The target was a phosphoserine phosphatase from Rhodomicrobium, with this sequence: MDIAITLTAAPESKDLLLGLSAQLQRDLNGDLEFGWLSEGEALDLILALAPEEKVAAADLKATVAAALGDAHVDFCVQPAQGRRKRMLIADMDSTIIAQECLDEMADFAGIKPQIAALTERAMRGELDFADALRERIALLRGMPKTELSRVLAERITLNRGAQALVETMNAHRGHTVLVSGGFTYFTRAVGGMAGFAKNRANQFIWEDGKLAGVEEPILGREAKLAALNDEATANGLSPEDVIAVGDGANDLSMLKAAGLGVAYRAKPVVAAEADAQVLHTELTTLLFFQGYKREDFVTSIT

The starting design was a 77-residue minibinder: PPISVVSDDDDDDLEFEIFGRILSEEEFIEKMEEYENLDQSTPLSEFFPGFPAPNEPDFLEFFIALFDEYDDVEENR

Modelled complex:
Amino acid sequence: MDIAITLTAAPESKDLLLGLSAQLQRDLNGDLEFGWLSEGEALDLILALAPEEKVAAADLKATVAAALGDAHVDFCVQPAQGRRKRMLIADMDSTIIAQECLDEMADFAGIKPQIAALTERAMRGELDFADALRERIALLRGMPKTELSRVLAERITLNRGAQALVETMNAHRGHTVLVSGGFTYFTRAVGGMAGFAKNRANQFIWEDGKLAGVEEPILGREAKLAALNDEATANGLSPEDVIAVGDGANDLSMLKAAGLGVAYRAKPVVAAEADAQVLHTELTTLLFFQGYKREDFVTSIT
Amino acid sequence: PPISVVSDDDDDDLEFEIFGRILSEEEFIEKMEEYENLDQSTPLSEFFPGFPAPNEPDFLEFFIALFDEYDDVEENR
Repeated sequence: MDIAITLTAAPESKDLLLGLSAQLQRDLNGDLEFGWLSEGEALDLILALAPEEKVAAADLKATVAAALGDAHVDFCVQPAQGRRKRMLIADMDSTIIAQECLDEMADFAGIKPQIAALTERAMRGELDFADALRERIALLRGMPKTELSRVLAERITLNRGAQALVETMNAHRGHTVLVSGGFTYFTRAVGGMAGFAKNRANQFIWEDGKLAGVEEPILGREAKLAALNDEATANGLSPEDVIAVGDGANDLSMLKAAGLGVAYRAKPVVAAEADAQVLHTELTTLLFFQGYKREDFVTSIT
Repeated sequence: PPISVVSDDDDDDLEFEIFGRILSEEEFIEKMEEYENLDQSTPLSEFFPGFPAPNEPDFLEFFIALFDEYDDVEENR
């Protein structure tokens, strides 16, 4: 069985990456096959294991993490076979986009402290997700759609590499899905900007051009995992064919179900539960983890 | 404007001008439903010739305008 160890760093990190690869050659005491995915940016080390060798992926991951130390390098340890995934499922807020949409709406409405207080109560388990969402939207009731259009146009930005990630997987017959505990008003536009095939989120209710509420039933805590299963099944895939990315604890069931679950700029407790993380690099690292070379990327996006 | 509501020869009928092409309300609804029901990785320019690509400067402005018209039509159905 071949194990792929992928290292990614900021561009022009050739000396750093070569030094770390030499360290791993020594530490793993193996005949690792080296290859650039992007010179100075991303590399593979392929470890061939004999059929009788039983090395847990967690043990290799810990060895690689120890060798990397505090280096500004992201990494993934996985079976080489099957690492190019057929489906991407991605969380929107703080993952595909740099912001939290409800926080930006709250800032425009001048009620950011009130919204933050409800969010904190929900994070402490004092409100369930659906009740917290209803209460936050109730505080925003009456917000004109023209102001939501301004939030979208003025405050929402794709994280670096988002378009390249999505469009590259689309070009290589991937299925791409954007999910959110938020709202289709945002996910439809963010999905269009990044090139996602599908999006799934809650629906706003409008009254006289103003925010009035949330359509029931509210998509709950399990909605992201359900979206993963539904979209995989609809495309003749299993969860093993899926790469998932998210930043928060509310993504963990989705991340753990996917064949490769990636924590993006997440807190350590969330990252520890994922298969890999992106902490130092951009969303295009998800392509490198799948074995794409930079020349395979779709460059029409910038 | 690249996306606007216009009159036809019969003042009772709504039409939509989208990047210089005139669509009836029914045609507009059909194209929007086709876009939403298809794999949305298909560029909007395949449904509305002239619509900018996602990396062009005015994409989001025109996306918002397009969906504002569609939301209005859906509200009145």

The site included a helical surface of the target, where L152, A153, A189, G192 and M193 offered nonpolar contact near the positively charged K145 and R188, and an adjoining loop and strand running through F196, A197 and N199. The binder's second helix laid F59, L60, F63, I64 and F67 against the helical surface, while its D71 paired with both charges. A binder loop carrying Q40 and S41 met target A197. All structures and binding effects described here were computed, not measured. Each trial was compared with the reference, meaning the best design up to that point.

Trial 1 made the substitution Q40M, and its predicted consequence was strengthened binding. Methionine kept the backbone hydrogen bond to target A197 but gave up glutamine's packing there and its hydrogen bond to target N199. These contacts did not explain the gain. M40 was carried forward.

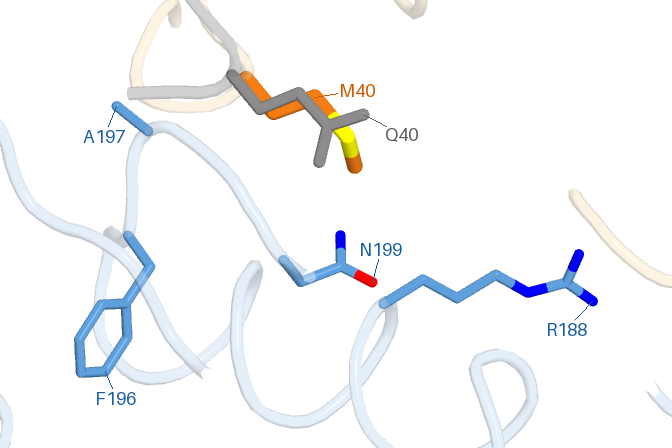
Q40M, with the old side chain in gray, the new one in orange, and target R188, F196, A197 and N199 in blue. These views use one predicted model apiece and draw its polar contacts as dashes; the text follows the consensus of the predictions, so the two can differ.

Trial 2 combined S41A, F67E and D71Y, whose expected effect was much weaker binding. A41 added a backbone hydrogen bond to target F196. On the binder's second helix, E67 replaced aromatic packing against target R188 with a salt bridge, while Y71 traded salt bridges to target K145 and R188 for packing on K145 and W206. The new contacts may not have made up for the lost ring and ion pairs, but the trial could not apportion blame. The reference stood.

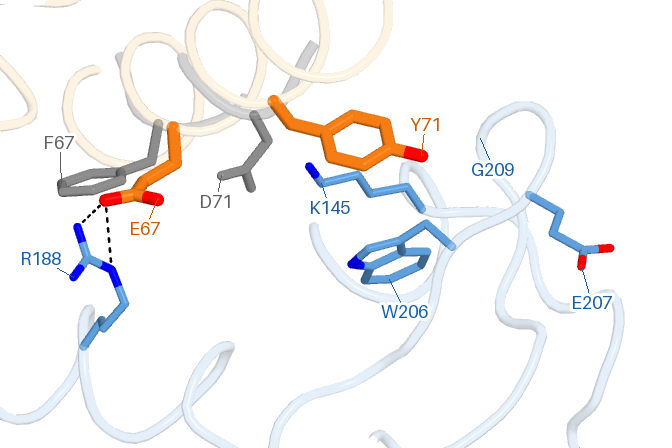
D71Y and F67E beside target K145, R188 and W206.

In trial 3, the modelled interface after F67N was much less stable. Asparagine still touched target R188, but binder D71 lost its salt bridge to target K145. A phenyl ring offers arginine a broad face to lie against, which a small polar amide probably could not replace. F67 stayed.

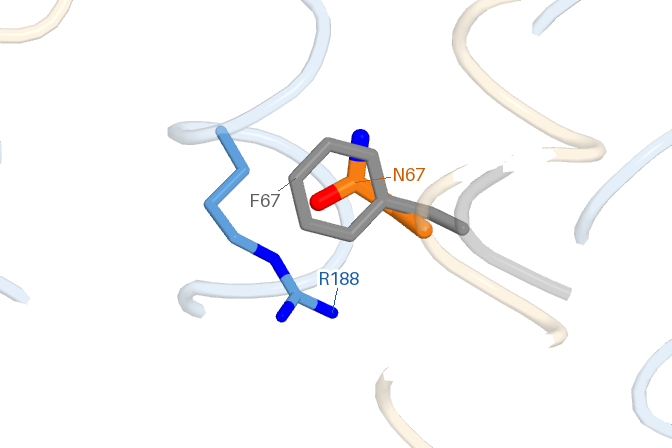
F67N beside target R188.

Trial 4 introduced M40V, P54T and L60M, with greatly weakened binding as the predicted consequence. In the reference, M40 bonded to the backbone of target A197, P54 rested on target M193, and L60 contacted both L152 and M193. The variant could not be placed reliably on the target, so there were no new contacts to interpret and no single culprit. It was dropped.

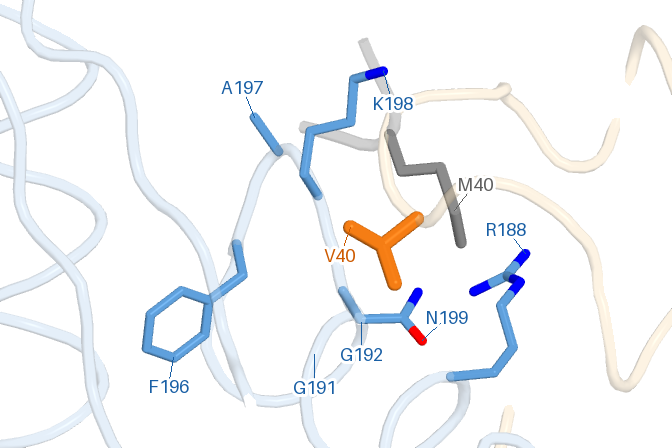
M40V near target G191, A197, K198 and N199.

In trial 5, the expected effect of P54L, F67Q and D72R was that binding became far weaker. No dependable bound arrangement emerged. Binder P54 had touched target M193, whereas D72 had lacked a steady partner. Taking the F67 ring away from target R188 could have been enough, given trial 3, though the other substitutions may have contributed. None was kept.

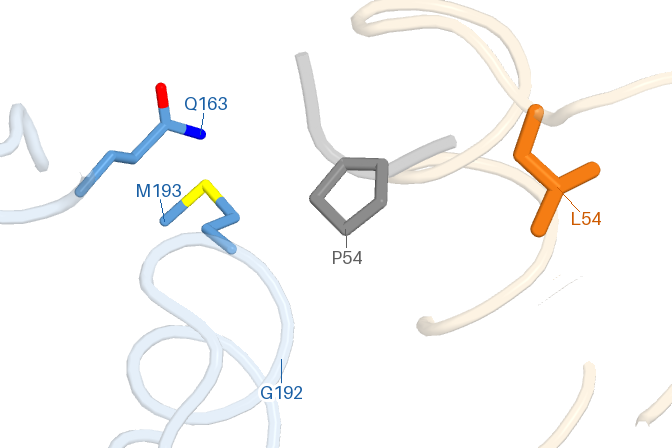
P54L, overlaid on the earlier design's pose, with target Q163, G192 and M193.

After F63L in trial 6, the interface was predicted to be far less stable. F63 had sat amid the binder's row of hydrophobic helix residues, against target R188 and A189, and with leucine the binder's position became uncertain. Because leucine is also nonpolar, the result suggested that the ring's size or flat shape mattered. F63 was retained.

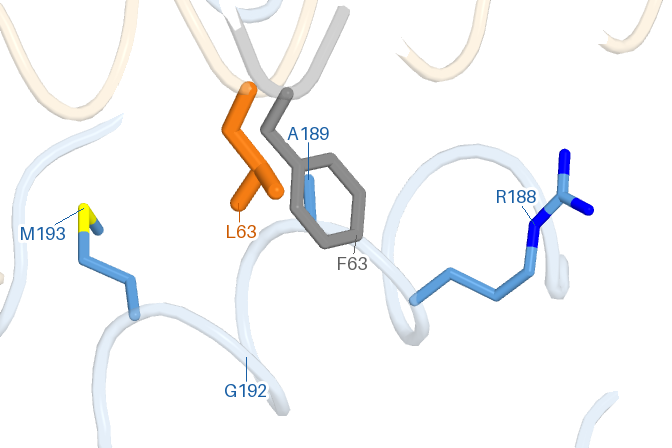
F63L facing target R188, A189, G192 and M193.

Trial 7 tested S41R, and the computed consequence was stronger binding. Serine had touched only target A197. Arginine kept that contact, reached target F196 and N170, and formed hydrogen bonds with N170 and the backbone of G174. Neighbouring binder M40 also settled against target R188, G191 and A197, although the bridge from binder D71 to target K145 disappeared. A long side chain tipped with hydrogen-bond donors apparently anchored the loop where serine could not reach. This variant became the reference.

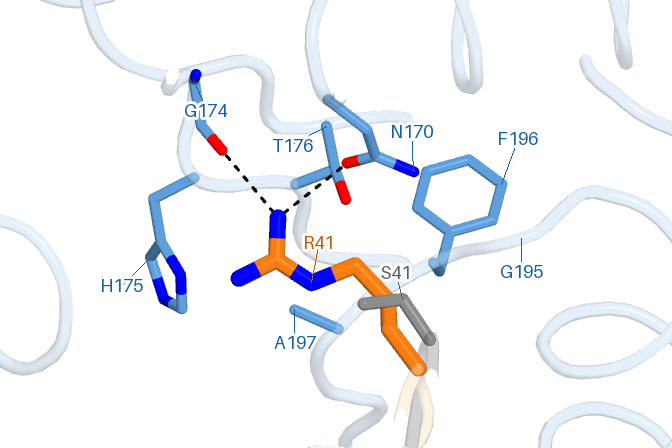
S41R among target N170, G174, F196 and A197.

Trial 8 applied F67N to the new reference, and the expected effect was weaker binding. Asparagine again stayed in contact with target R188. This time binder D71 had no bridge to target K145 to lose, which supported the inference that the ring itself was valuable. The substitution was discarded.

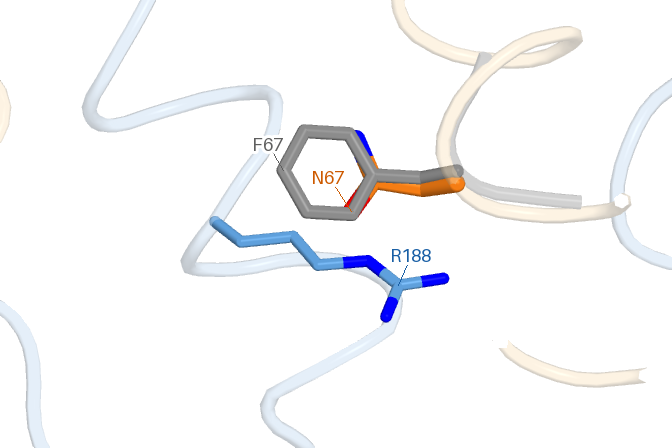
F67N with target R188.

With E36L in trial 9, the modelled interface was about as stable as before. This position on the binder's first helix had made no consistent target contact, and leucine merely grazed target R188. Elsewhere, binder M40 and I64 lost some packing. The position seemed too peripheral to matter much, and the reference did not change.

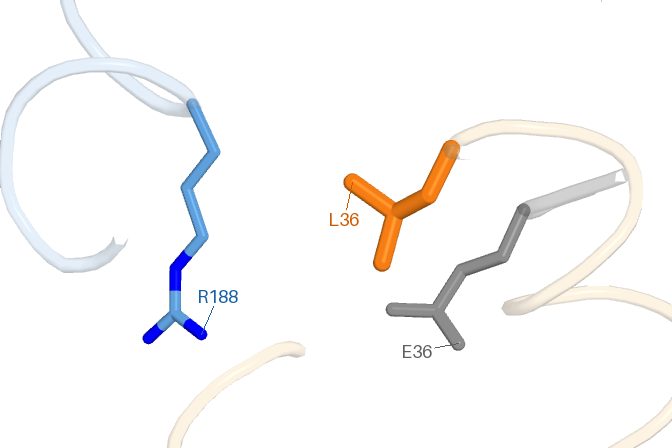
E36L near target R188.

Trial 10 made F59L, with sharply weakened binding as the predicted consequence. F59 had covered target G192 and M193, and the leucine variant found no convincing placement. Glycine has no side chain and leaves an exposed patch on a helix, which a broad ring may have covered better than branched leucine. F59 remained.

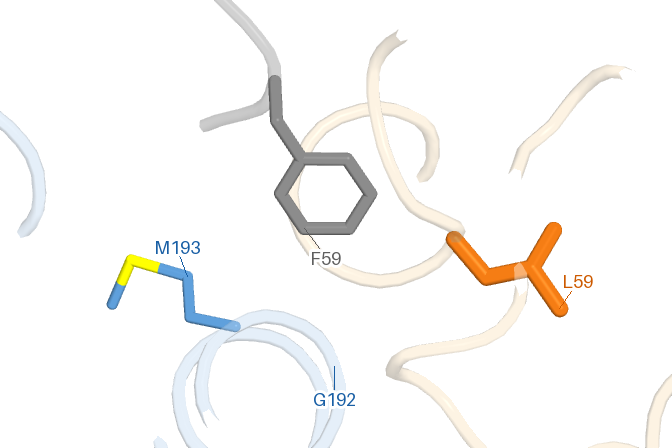
F59L, superimposed on the earlier design's pose, with target G192 and M193.

Trial 11 brought together L23V, E36L and D68N, whose expected effect was stronger binding. Position 23, on a binder strand, had no steady target contact before or after, and L36 again only brushed target R188. On the second helix, N68 kept aspartate's packing on target K145 and its hydrogen bond to S149, but lost the hydrogen bonds to K145 and Y185. Binder M40 also moved off target R188. The contacts offered no clear reason for the improvement. E36L alone had been neutral and the other two were never tested singly, so credit belonged to the set. All three entered the reference.

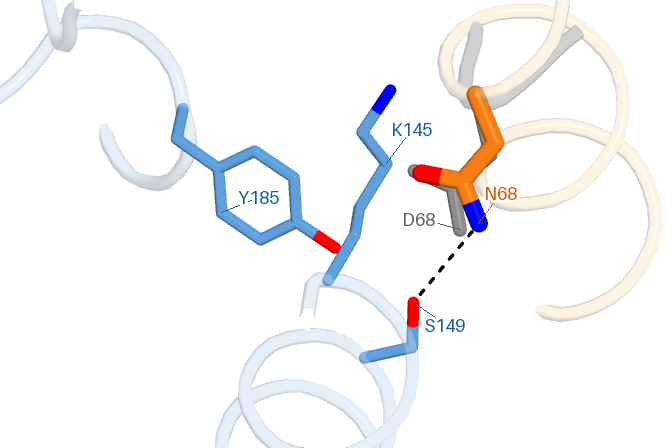
D68N beside target K145, S149 and Y185.

In trial 12, the interface after M40Q, R41S and N68D was predicted to be much less stable. In the reference, M40 lay against target G191, A197, K198 and N199, R41 bonded to target N170 and G174, and N68 bonded to target S149. Restoring the three starting residues left no trustworthy model of the complex. Binder V23 and L36 were still present, so they apparently could not sustain the gains by themselves. The reference held.

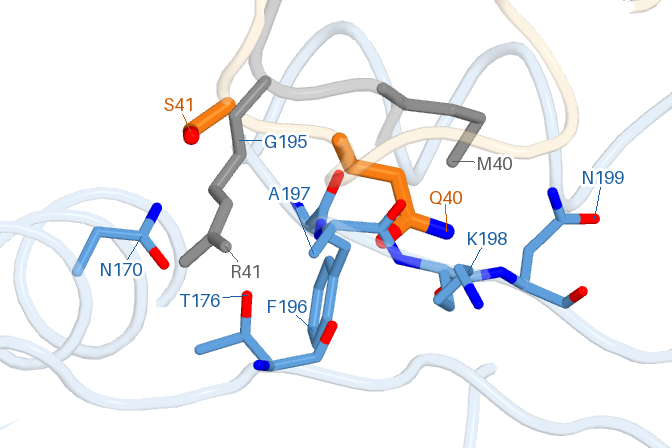
M40Q and R41S, laid onto the earlier design's pose, with target N170, F196, A197, K198 and N199.

Trial 13 isolated R41S, and the computed consequence was weakened binding. Serine made a backbone hydrogen bond with target F196 and still touched A197, but the bonds to target N170 and G174 were gone, and binder M40 lost contact with target K198 and N199. This mirrored trial 7 and reinforced the case for arginine's reach. R41 was kept.

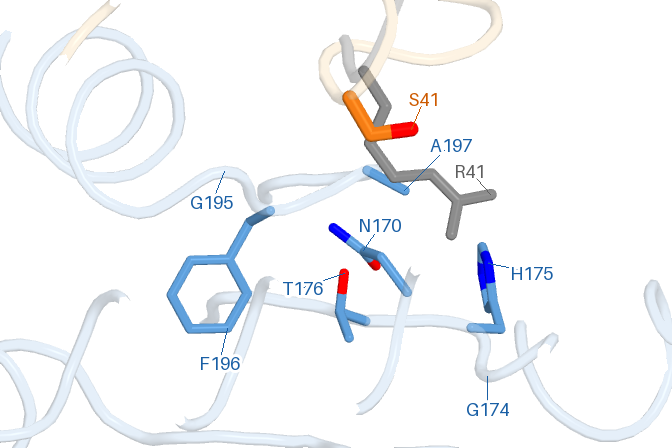
R41S among target N170, G174, F196 and A197.

For trial 14, the expected effect of M40Q, N68D and E69D was far weaker binding. Even with R41 present, the binder could not be positioned with confidence. Binder E69 had no steady partner, so suspicion fell more naturally on the packing of M40 around target A197, in line with trial 1, or on N68 beside target S149. Their contributions could not be separated, and the variant was set aside.

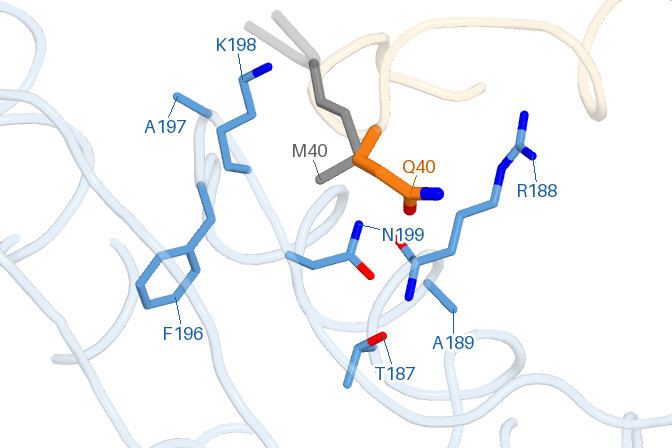
M40Q near target R188, A197, K198 and N199.

After N55D, D72K and E75F in trial 15, the modelled interface was less stable. Binder N55 had rested on target I301, whereas aspartate only skimmed S300. K72 lost the salt bridge that D72 had by then formed with target K145, although binder D71 picked one up. F75 made no lasting contact, where glutamate had lain against target W206 and E207 and hydrogen-bonded to the backbone of D208 and G209. Binder N68 also lost its contacts. Reversing a charge near a lysine and removing hydrogen-bond acceptors were both plausible costs, though neither was isolated. These substitutions were not adopted.

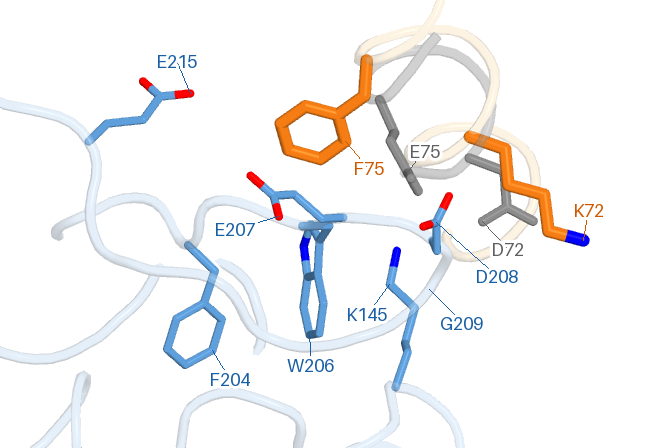
E75F and D72K with target K145, W206, E207, D208 and G209.

The best design overall came from trial 11. It carried L23V, E36L, Q40M, S41R and D68N, had a confidently modelled interface, and was predicted to bind far better than the start.

Its sequence was: PPISVVSDDDDDDLEFEIFGRIVSEEEFIEKMEEYLNLDMRTPLSEFFPGFPAPNEPDFLEFFIALFNEYDDVEENR

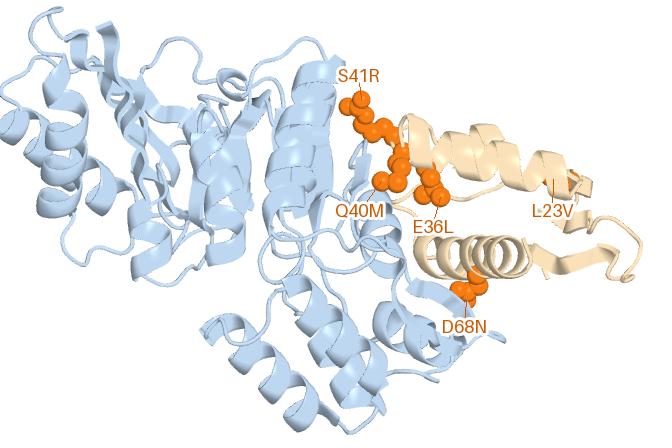
The whole final complex, with the target in pale blue, the binder in pale orange, and side chains that differ from the start as orange spheres.

For this target, the predictions favored a binder helix with aromatic rings at 59, 63 and 67, covering target G192, M193, A189 and R188, alongside nonpolar L60 and I64 against target L152. In the binder loop, they favored methionine at 40 beside target A197 and arginine at 41 reaching target N170 and G174. With less certainty, because the evidence came from combined substitutions, they favored asparagine at 68 near target S149, acidic residues at 71 and 72 facing target R188 and K145, and glutamate at 75 meeting the backbone of target D208 and G209. The changes they most clearly warned against were leucine at 59 or 63, a polar replacement for the ring at 67, and shortening R41 to serine.